Side-chain swaps in a minibinder against a Fur family regulator

The target was a Fur family transcriptional regulator from Peptoniphilus. Its site combined helices bearing aromatic and charged side chains with neighboring strands and loops.

Target sequence: MNEYKKLLKNHGLIVTKGRTHALEILKNSGVPLNVEEVFQKVDRKLVPNFTSLYRILNQLFEAGLLNKTIHQDGINYYEFKSPHHKHFIVCKICGTISEIKHCPMETFEKEVSEETGFTVEGHTVELQGICPKCQKDTNKI

Starting 65-residue minibinder: QSLREQMVELARRHPAVIEALARDEDPPDADEGMTRAERLVILRFLQASGPNAPENAREILEAAQ

Structure prediction before any mutation:
């Protein structure tokens, strides 16, 4: 809770319950959401109307706290702007994508920096596997 | 049916919401009872209008009279 208040202040926004609530929803979602999808998740006491939410999400985007992308349906989707990029695992059978919620690479990057003298500025990690649904299908014998 | 026509119909059912958009204000609890389909119409209107949303909302209200 205090982290969202700090984020708002550091990006030049007045702290409100609606802004804090919207940030929490988007961070906890782990996937991009459009305004209607966020509206289905909000506490209506904190964000009572749809057009207020639209305004809140765009204010958060303009302040640099959210990413915004347009999807095939022509609608903007919003995502909490994490300082660390996300990692995903892809099912090699069905193509389902899951987010990896914990990235262990921070320690490894420090070790590499110490060994090489490089400043490590990032990494890419792609994992493939078999999702739980496809595992059940392969274990039916 | 065009987005403009959908917005004119919406303005007749939910005038307070469109009036607040025309004033560039948050409505009071005026969007109570709006359906998901109606909210999506408003969302598309807002995205298409960008900074012109208040002016476009005023034109919608005039057309709805």

The binder laid a loop against target Asn49, Ser52 and Arg55, and its third helix across target Glu36, Phe50, Tyr54 and Ile75. All structures were modeled, so every effect on binding is a prediction, not a measurement. Each mutant was made from and compared with the reference, the best design so far.

The swap D31E lengthened a loop aspartate that touched target Asn49 and hydrogen-bonded to the Phe50 backbone. This mutant was predicted to bind more strongly than the start and became the reference. Binder Glu31 kept those contacts, leaned on target Phe50 and bonded to both backbone and side chain of Thr51, probably thanks to its longer reach.

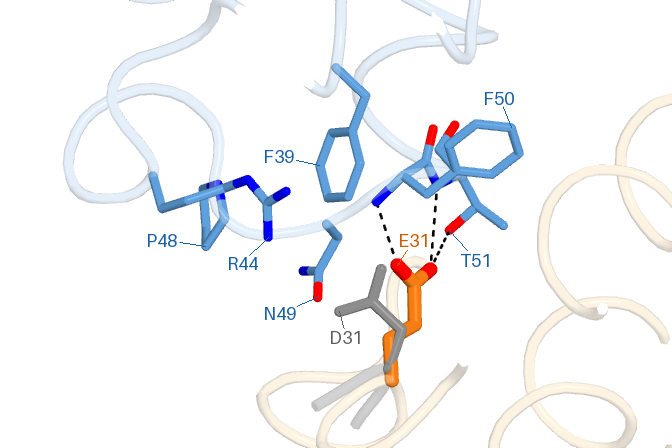
D31E near target Asn49, Phe50 and Thr51, with the old side chain gray, the new one orange and target residues blue. Dashes in these pictures mark polar contacts in a single prediction; the description keeps to bonds found in a majority of the models.

D26L/L46G replaced a loop aspartate bonded to target Ser52 and Arg55 and a helix leucine resting on target Tyr54. On this prediction, the pair would make binding far weaker. No reliable pose emerged, and either the lost polar bonds or a flexible glycine in the helix could have been responsible.

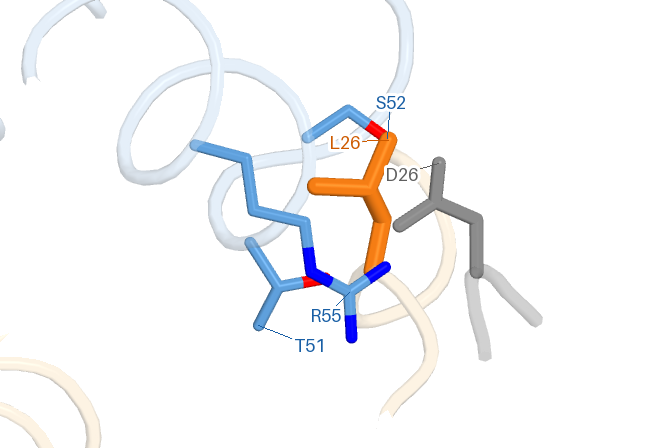
D26L overlaid on the reference pose, near target Thr51, Ser52 and Arg55.

R39E/L46I changed the same leucine and a helix arginine that paired with target Glu36 and lay against Phe39 and Phe50. It yielded a binder expected to grip far less firmly. The complex could not be modeled with confidence. Repulsion from target Glu36 was plausible, though neither swap was tested alone.

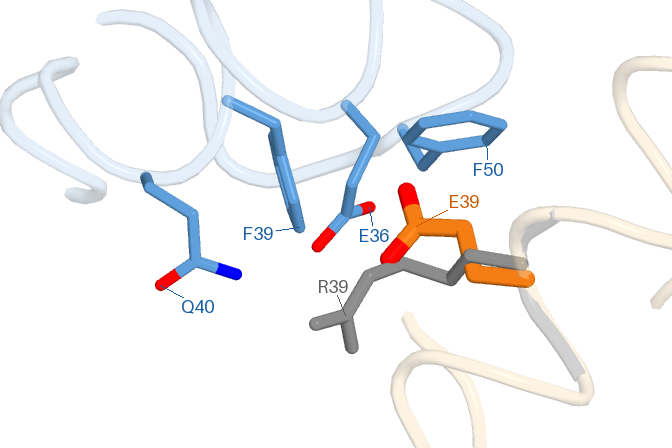
R39E overlaid on the reference pose, near target Glu36, Phe39 and Phe50.

R39L/Q47T altered that arginine and a helix glutamine bonded to the backbone of target Gly74 and Asn76. Predicted binding was far weaker. Binder Leu39 touched target Glu36 without a salt bridge, and binder Thr47 kept only the bond to target Asn76, so lost polar contacts were the likely cost.

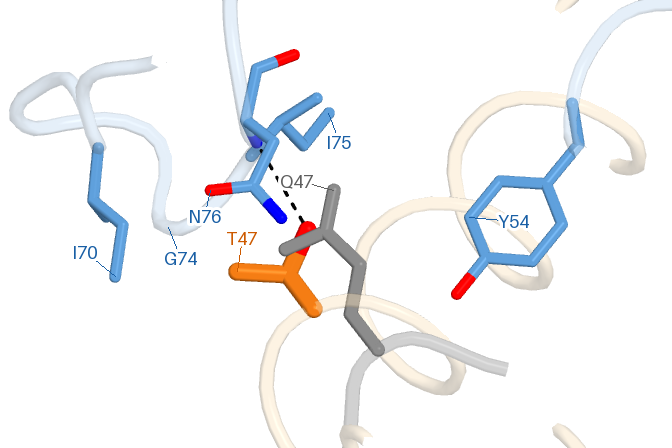
Q47T beside target Ile70, Gly74, Ile75 and Asn76.

D26Q/L46I again changed the binder's partners for target Ser52, Arg55 and Tyr54. By the calculation, this would weaken binding greatly. The binder sat differently, with its Gln26 at target Phe39 and Arg44 and its Ile46 grazing target Phe50, suggesting that the pair could not support the original arrangement.

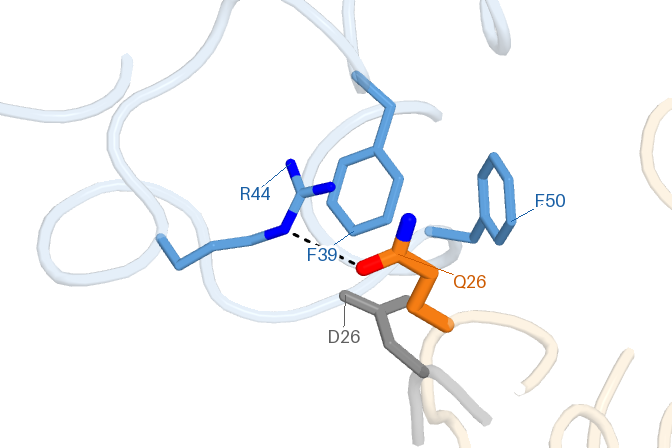
D26Q near target Phe39, Arg44 and Phe50, with the old binder overlaid on the new pose.

L43A trimmed a helix leucine nestled among target Val35, Phe50, Tyr54 and Ile75. The mutant was expected to grip about as firmly as the reference, which was retained. The alanine reached only target Phe50, so the leucine's broad contact was apparently dispensable.

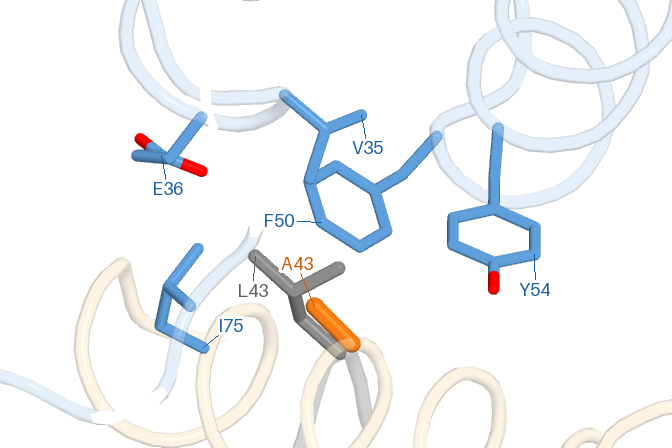
L43A among target Val35, Phe50, Tyr54 and Ile75.

D29H replaced a loop aspartate that only brushed target Asn49. This binder was predicted to bind far more weakly. It had no dependable pose, and so slight an original contact did not explain the loss.

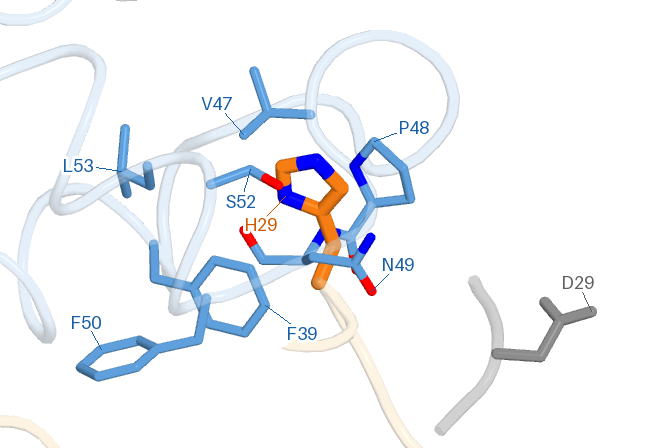
D29H overlaid on the reference pose, near target Asn49 and Phe50.

D26N/R39N neutralized the binder residues that formed salt bridges with target Arg55 and Glu36. In the model, this would make binding far weaker. Binder Asn26 still hydrogen-bonded to target Arg55, but binder Asn39 touched only target Phe50. Both bridges were gone, suggesting that charge mattered at one or both positions.

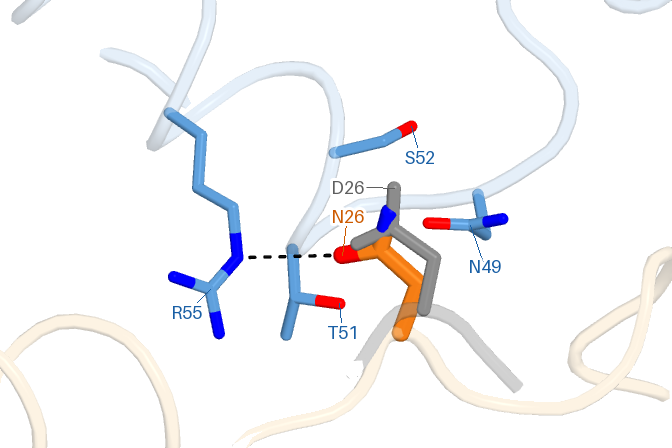
D26N near target Ser52 and Arg55.

R44T/Q47L changed two helix residues that rested on target Ile75 and bonded to the backbone of Asp73, Gly74 and Asn76. The resulting binder was expected to hold far less firmly. Its placement was uncertain, perhaps because threonine is short and leucine's side chain cannot form hydrogen bonds.

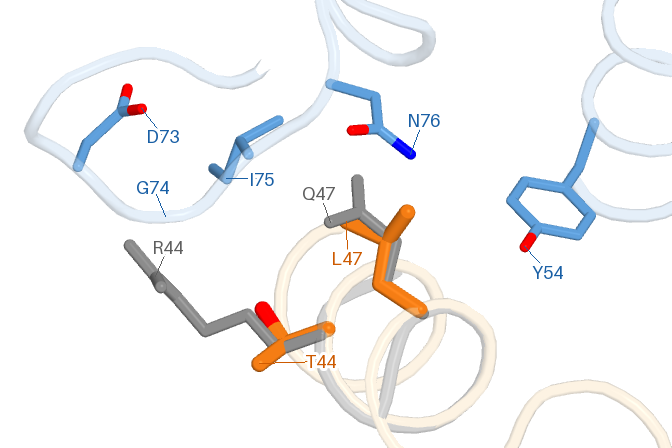
R44T/Q47L overlaid on the reference pose, near target Asp73, Gly74, Ile75 and Asn76.

L46R put a positive charge where leucine had lain against target Tyr54. The mutant was predicted to bind far more weakly. No convincing complex formed in the model, possibly because the charge was costly to bury there.

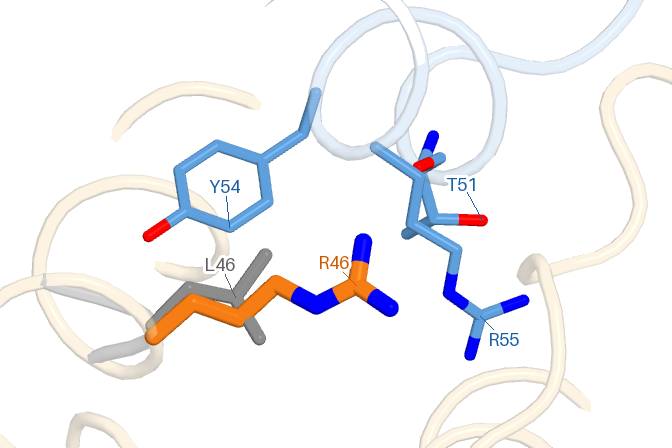
L46R overlaid on the reference pose, near target Thr51, Tyr54 and Arg55.

L46K exchanged the same neighbor of target Tyr54 for lysine. On this prediction, binding would be far weaker. The lysine paired with target Glu36 and touched Phe50 in a shifted pose, where binder Asp24 lost its bridge to target Arg55 and binder Asp26 left target Ser52. The new charge pair may have pulled the binder out of place.

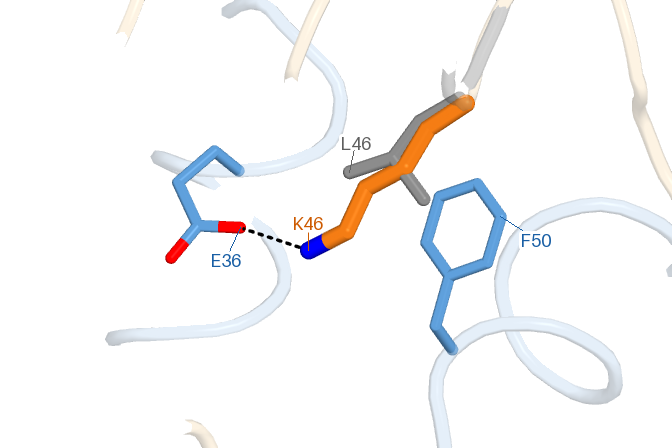
L46K near target Glu36 and Phe50, with the old binder overlaid on the new pose.

D29L placed a hydrophobic side chain at the loop position that grazed target Asn49. It yielded a far looser computed grip. The pose was unreliable, and contacts again offered no explanation. Since histidine had fared similarly, the aspartate may have helped shape the binder's own loop.

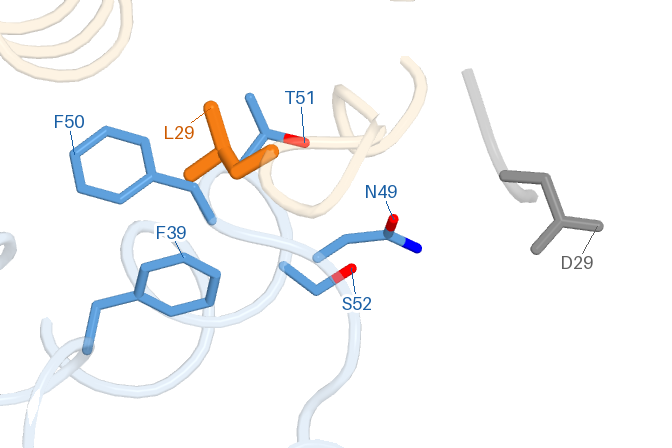
D29L overlaid on the reference pose, near target Asn49, Phe50 and Thr51.

Q47D/N52G changed the glutamine bonded to target Gly74 and Asn76, along with a fourth-helix asparagine that had no lasting target contact. This binder was predicted to bind about as strongly as the reference and was not carried forward. Its Asp47 bonded to target Tyr54 and to both side chain and backbone of Asn76, perhaps offsetting the lost Gly74 bond.

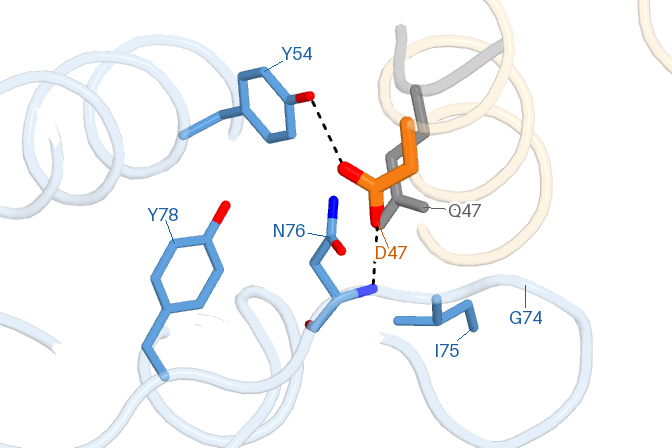
Q47D near target Tyr54, Gly74 and Asn76.

P28G/L46M replaced a loop proline that skimmed target Asn49 and the leucine on target Tyr54. By the calculation, the pair would strengthen binding, and this mutant became the reference. The binder's Gly28 backbone bonded to target Asn49, while its Met46 lay against target Thr51 and Tyr54 and made a backbone hydrogen bond to the latter. Added flexibility at either position may have improved the fit, although binder Asp26 lost its salt bridge to target Arg55.

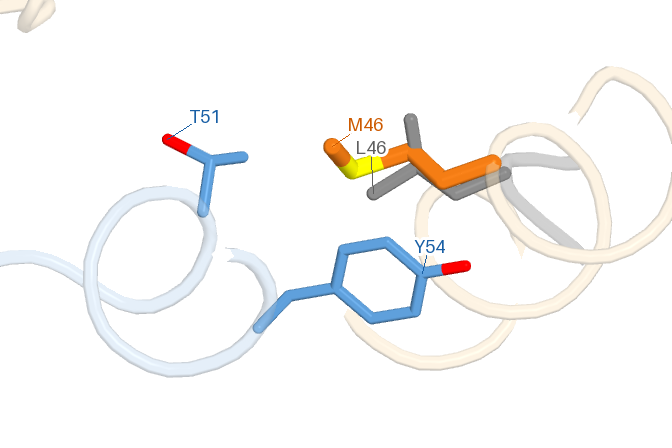
L46M beside target Thr51 and Tyr54.

D24Y/I42L changed a loop aspartate paired with target Arg55 and a helix isoleucine that scarcely reached target Thr51. It yielded a binder expected to grip more firmly, which became the reference. Binder Tyr24 rested on target Arg55, and the backbone of binder Glu25 gained a bond to that arginine, while the new leucine stayed peripheral. An aromatic ring against the arginine was a plausible cause, but the swaps were not separated.

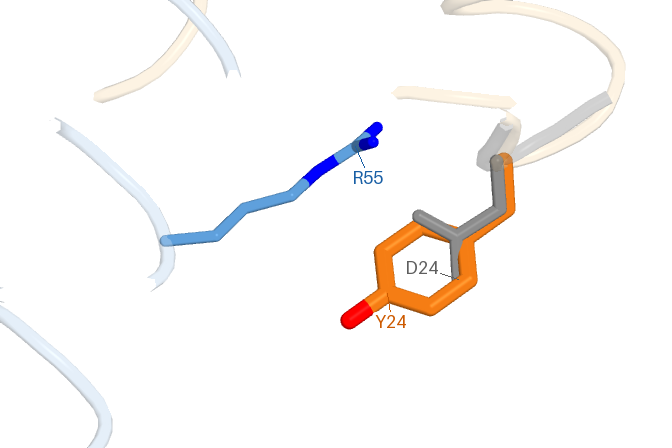
D24Y beside target Arg55.

P27N/Q47S replaced a loop proline lying on target Asn49 and Thr51 and the glutamine bonded to target Gly74 and Asn76. This mutant was predicted to bind far more weakly. The new asparagine only brushed target Asn49, and the serine lacked the bond to target Gly74. Either loss, or a less rigid loop, could have contributed.

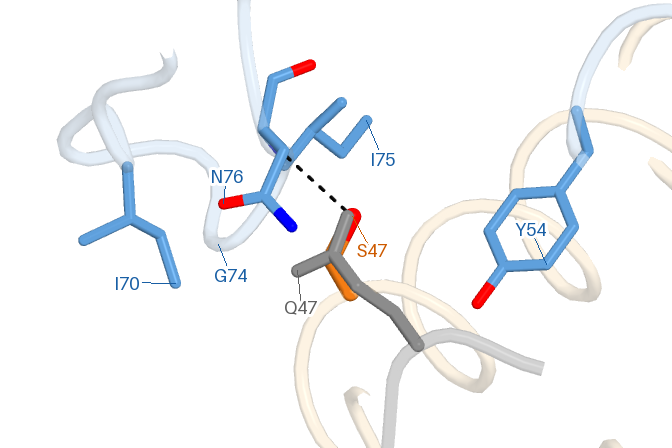
Q47S near target Gly74, Ile75 and Asn76.

L42F enlarged the helix residue at the fringe of target Phe50 and Thr51. In the model, it would leave binding about the same, so the reference stood. The new ring settled against target Phe50, but that extra contact seemingly added little.

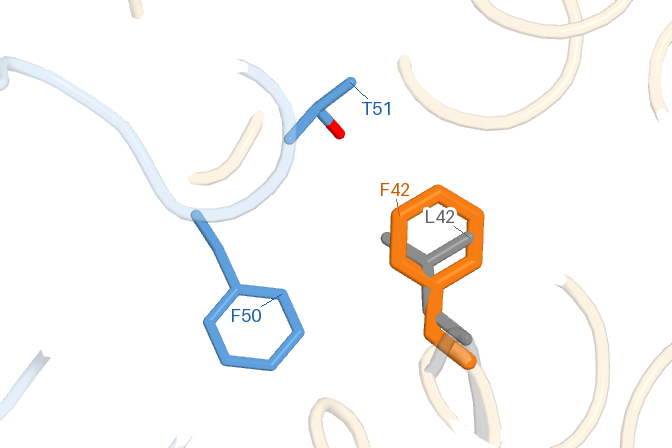
L42F beside target Phe50 and Thr51.

R44I removed the helix arginine that bonded to the target Asp73 backbone and leaned on Ile75. The expected grip was far less firm. Isoleucine made no sustained contact, and the binder's loop also lost hydrogen bonds to target Ser52 and Arg55. The position probably needed arginine's reach and hydrogen-bonding tip.

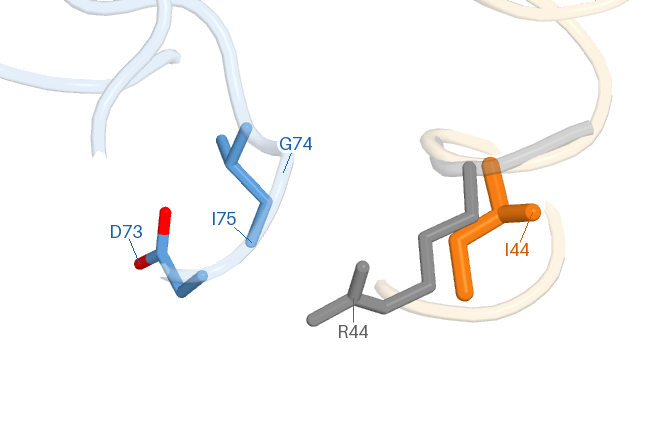
R44I near target Asp73, Gly74 and Ile75.

E25D/L43Y shortened a loop glutamate whose backbone bonded to target Arg55 and enlarged the leucine among target Val35, Phe50 and Tyr54. This binder was predicted to bind more weakly. The aspartate kept the backbone bond, and the tyrosine added contacts with target Ile75 and Asn76. However, binder Asp26 lost its bond to target Ser52 and binder Leu40 left target Glu36, so the bulky ring may have disturbed the fit.

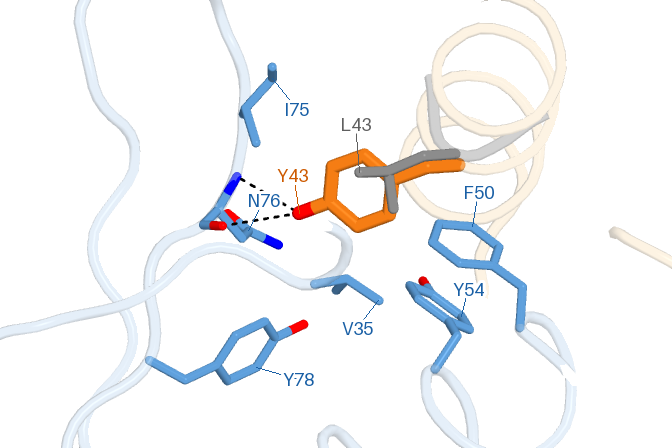
L43Y among target Val35, Phe50, Tyr54, Ile75 and Asn76.

The best design overall carried D24Y/P28G/D31E/I42L/L46M. It was predicted to bind far more strongly than the start, with a confidently modeled interface.

Final sequence: QSLREQMVELARRHPAVIEALARYEDPGDAEEGMTRAERLVLLRFMQASGPNAPENAREILEAAQ

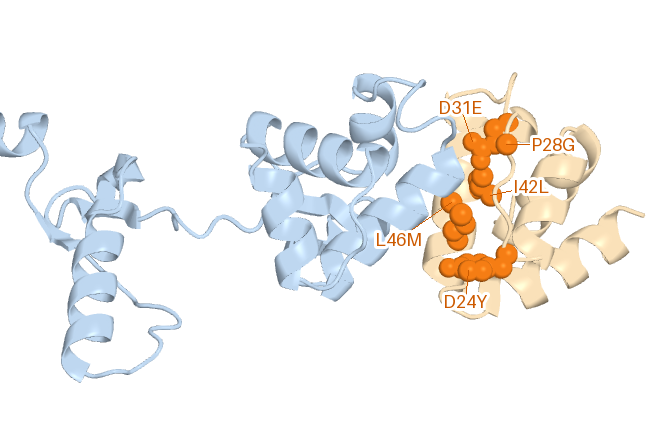
The final complex, with the target pale blue, the binder pale orange and side chains that differ from the start as orange spheres.

In the binder's loop, the predictions favored a glutamate at 31 long enough to reach target Phe50 and Thr51, an aspartate at 26 bonding to target Asn49 and Ser52, and retention of Pro27 and Asp29. Binder Tyr24 on target Arg55 and binder Gly28 beside target Asn49 were also favored, each as part of a double swap. In the third helix, they favored an arginine at 39 for target Glu36, a flexible hydrophobic residue such as methionine at 46 for target Tyr54, and hydrogen-bonding side chains for target residues 73 to 76, namely arginine at 44 and glutamine, or possibly aspartate, at 47.

Binder position 42 tolerated phenylalanine, and 43 tolerated alanine. The predictions argued against a positive charge at 46, isoleucine at 44, and histidine or leucine at 29. On the less direct evidence of double swaps, they also discouraged removing the charges at 26 and 39, placing tyrosine at 43, or using serine, threonine or leucine at 47.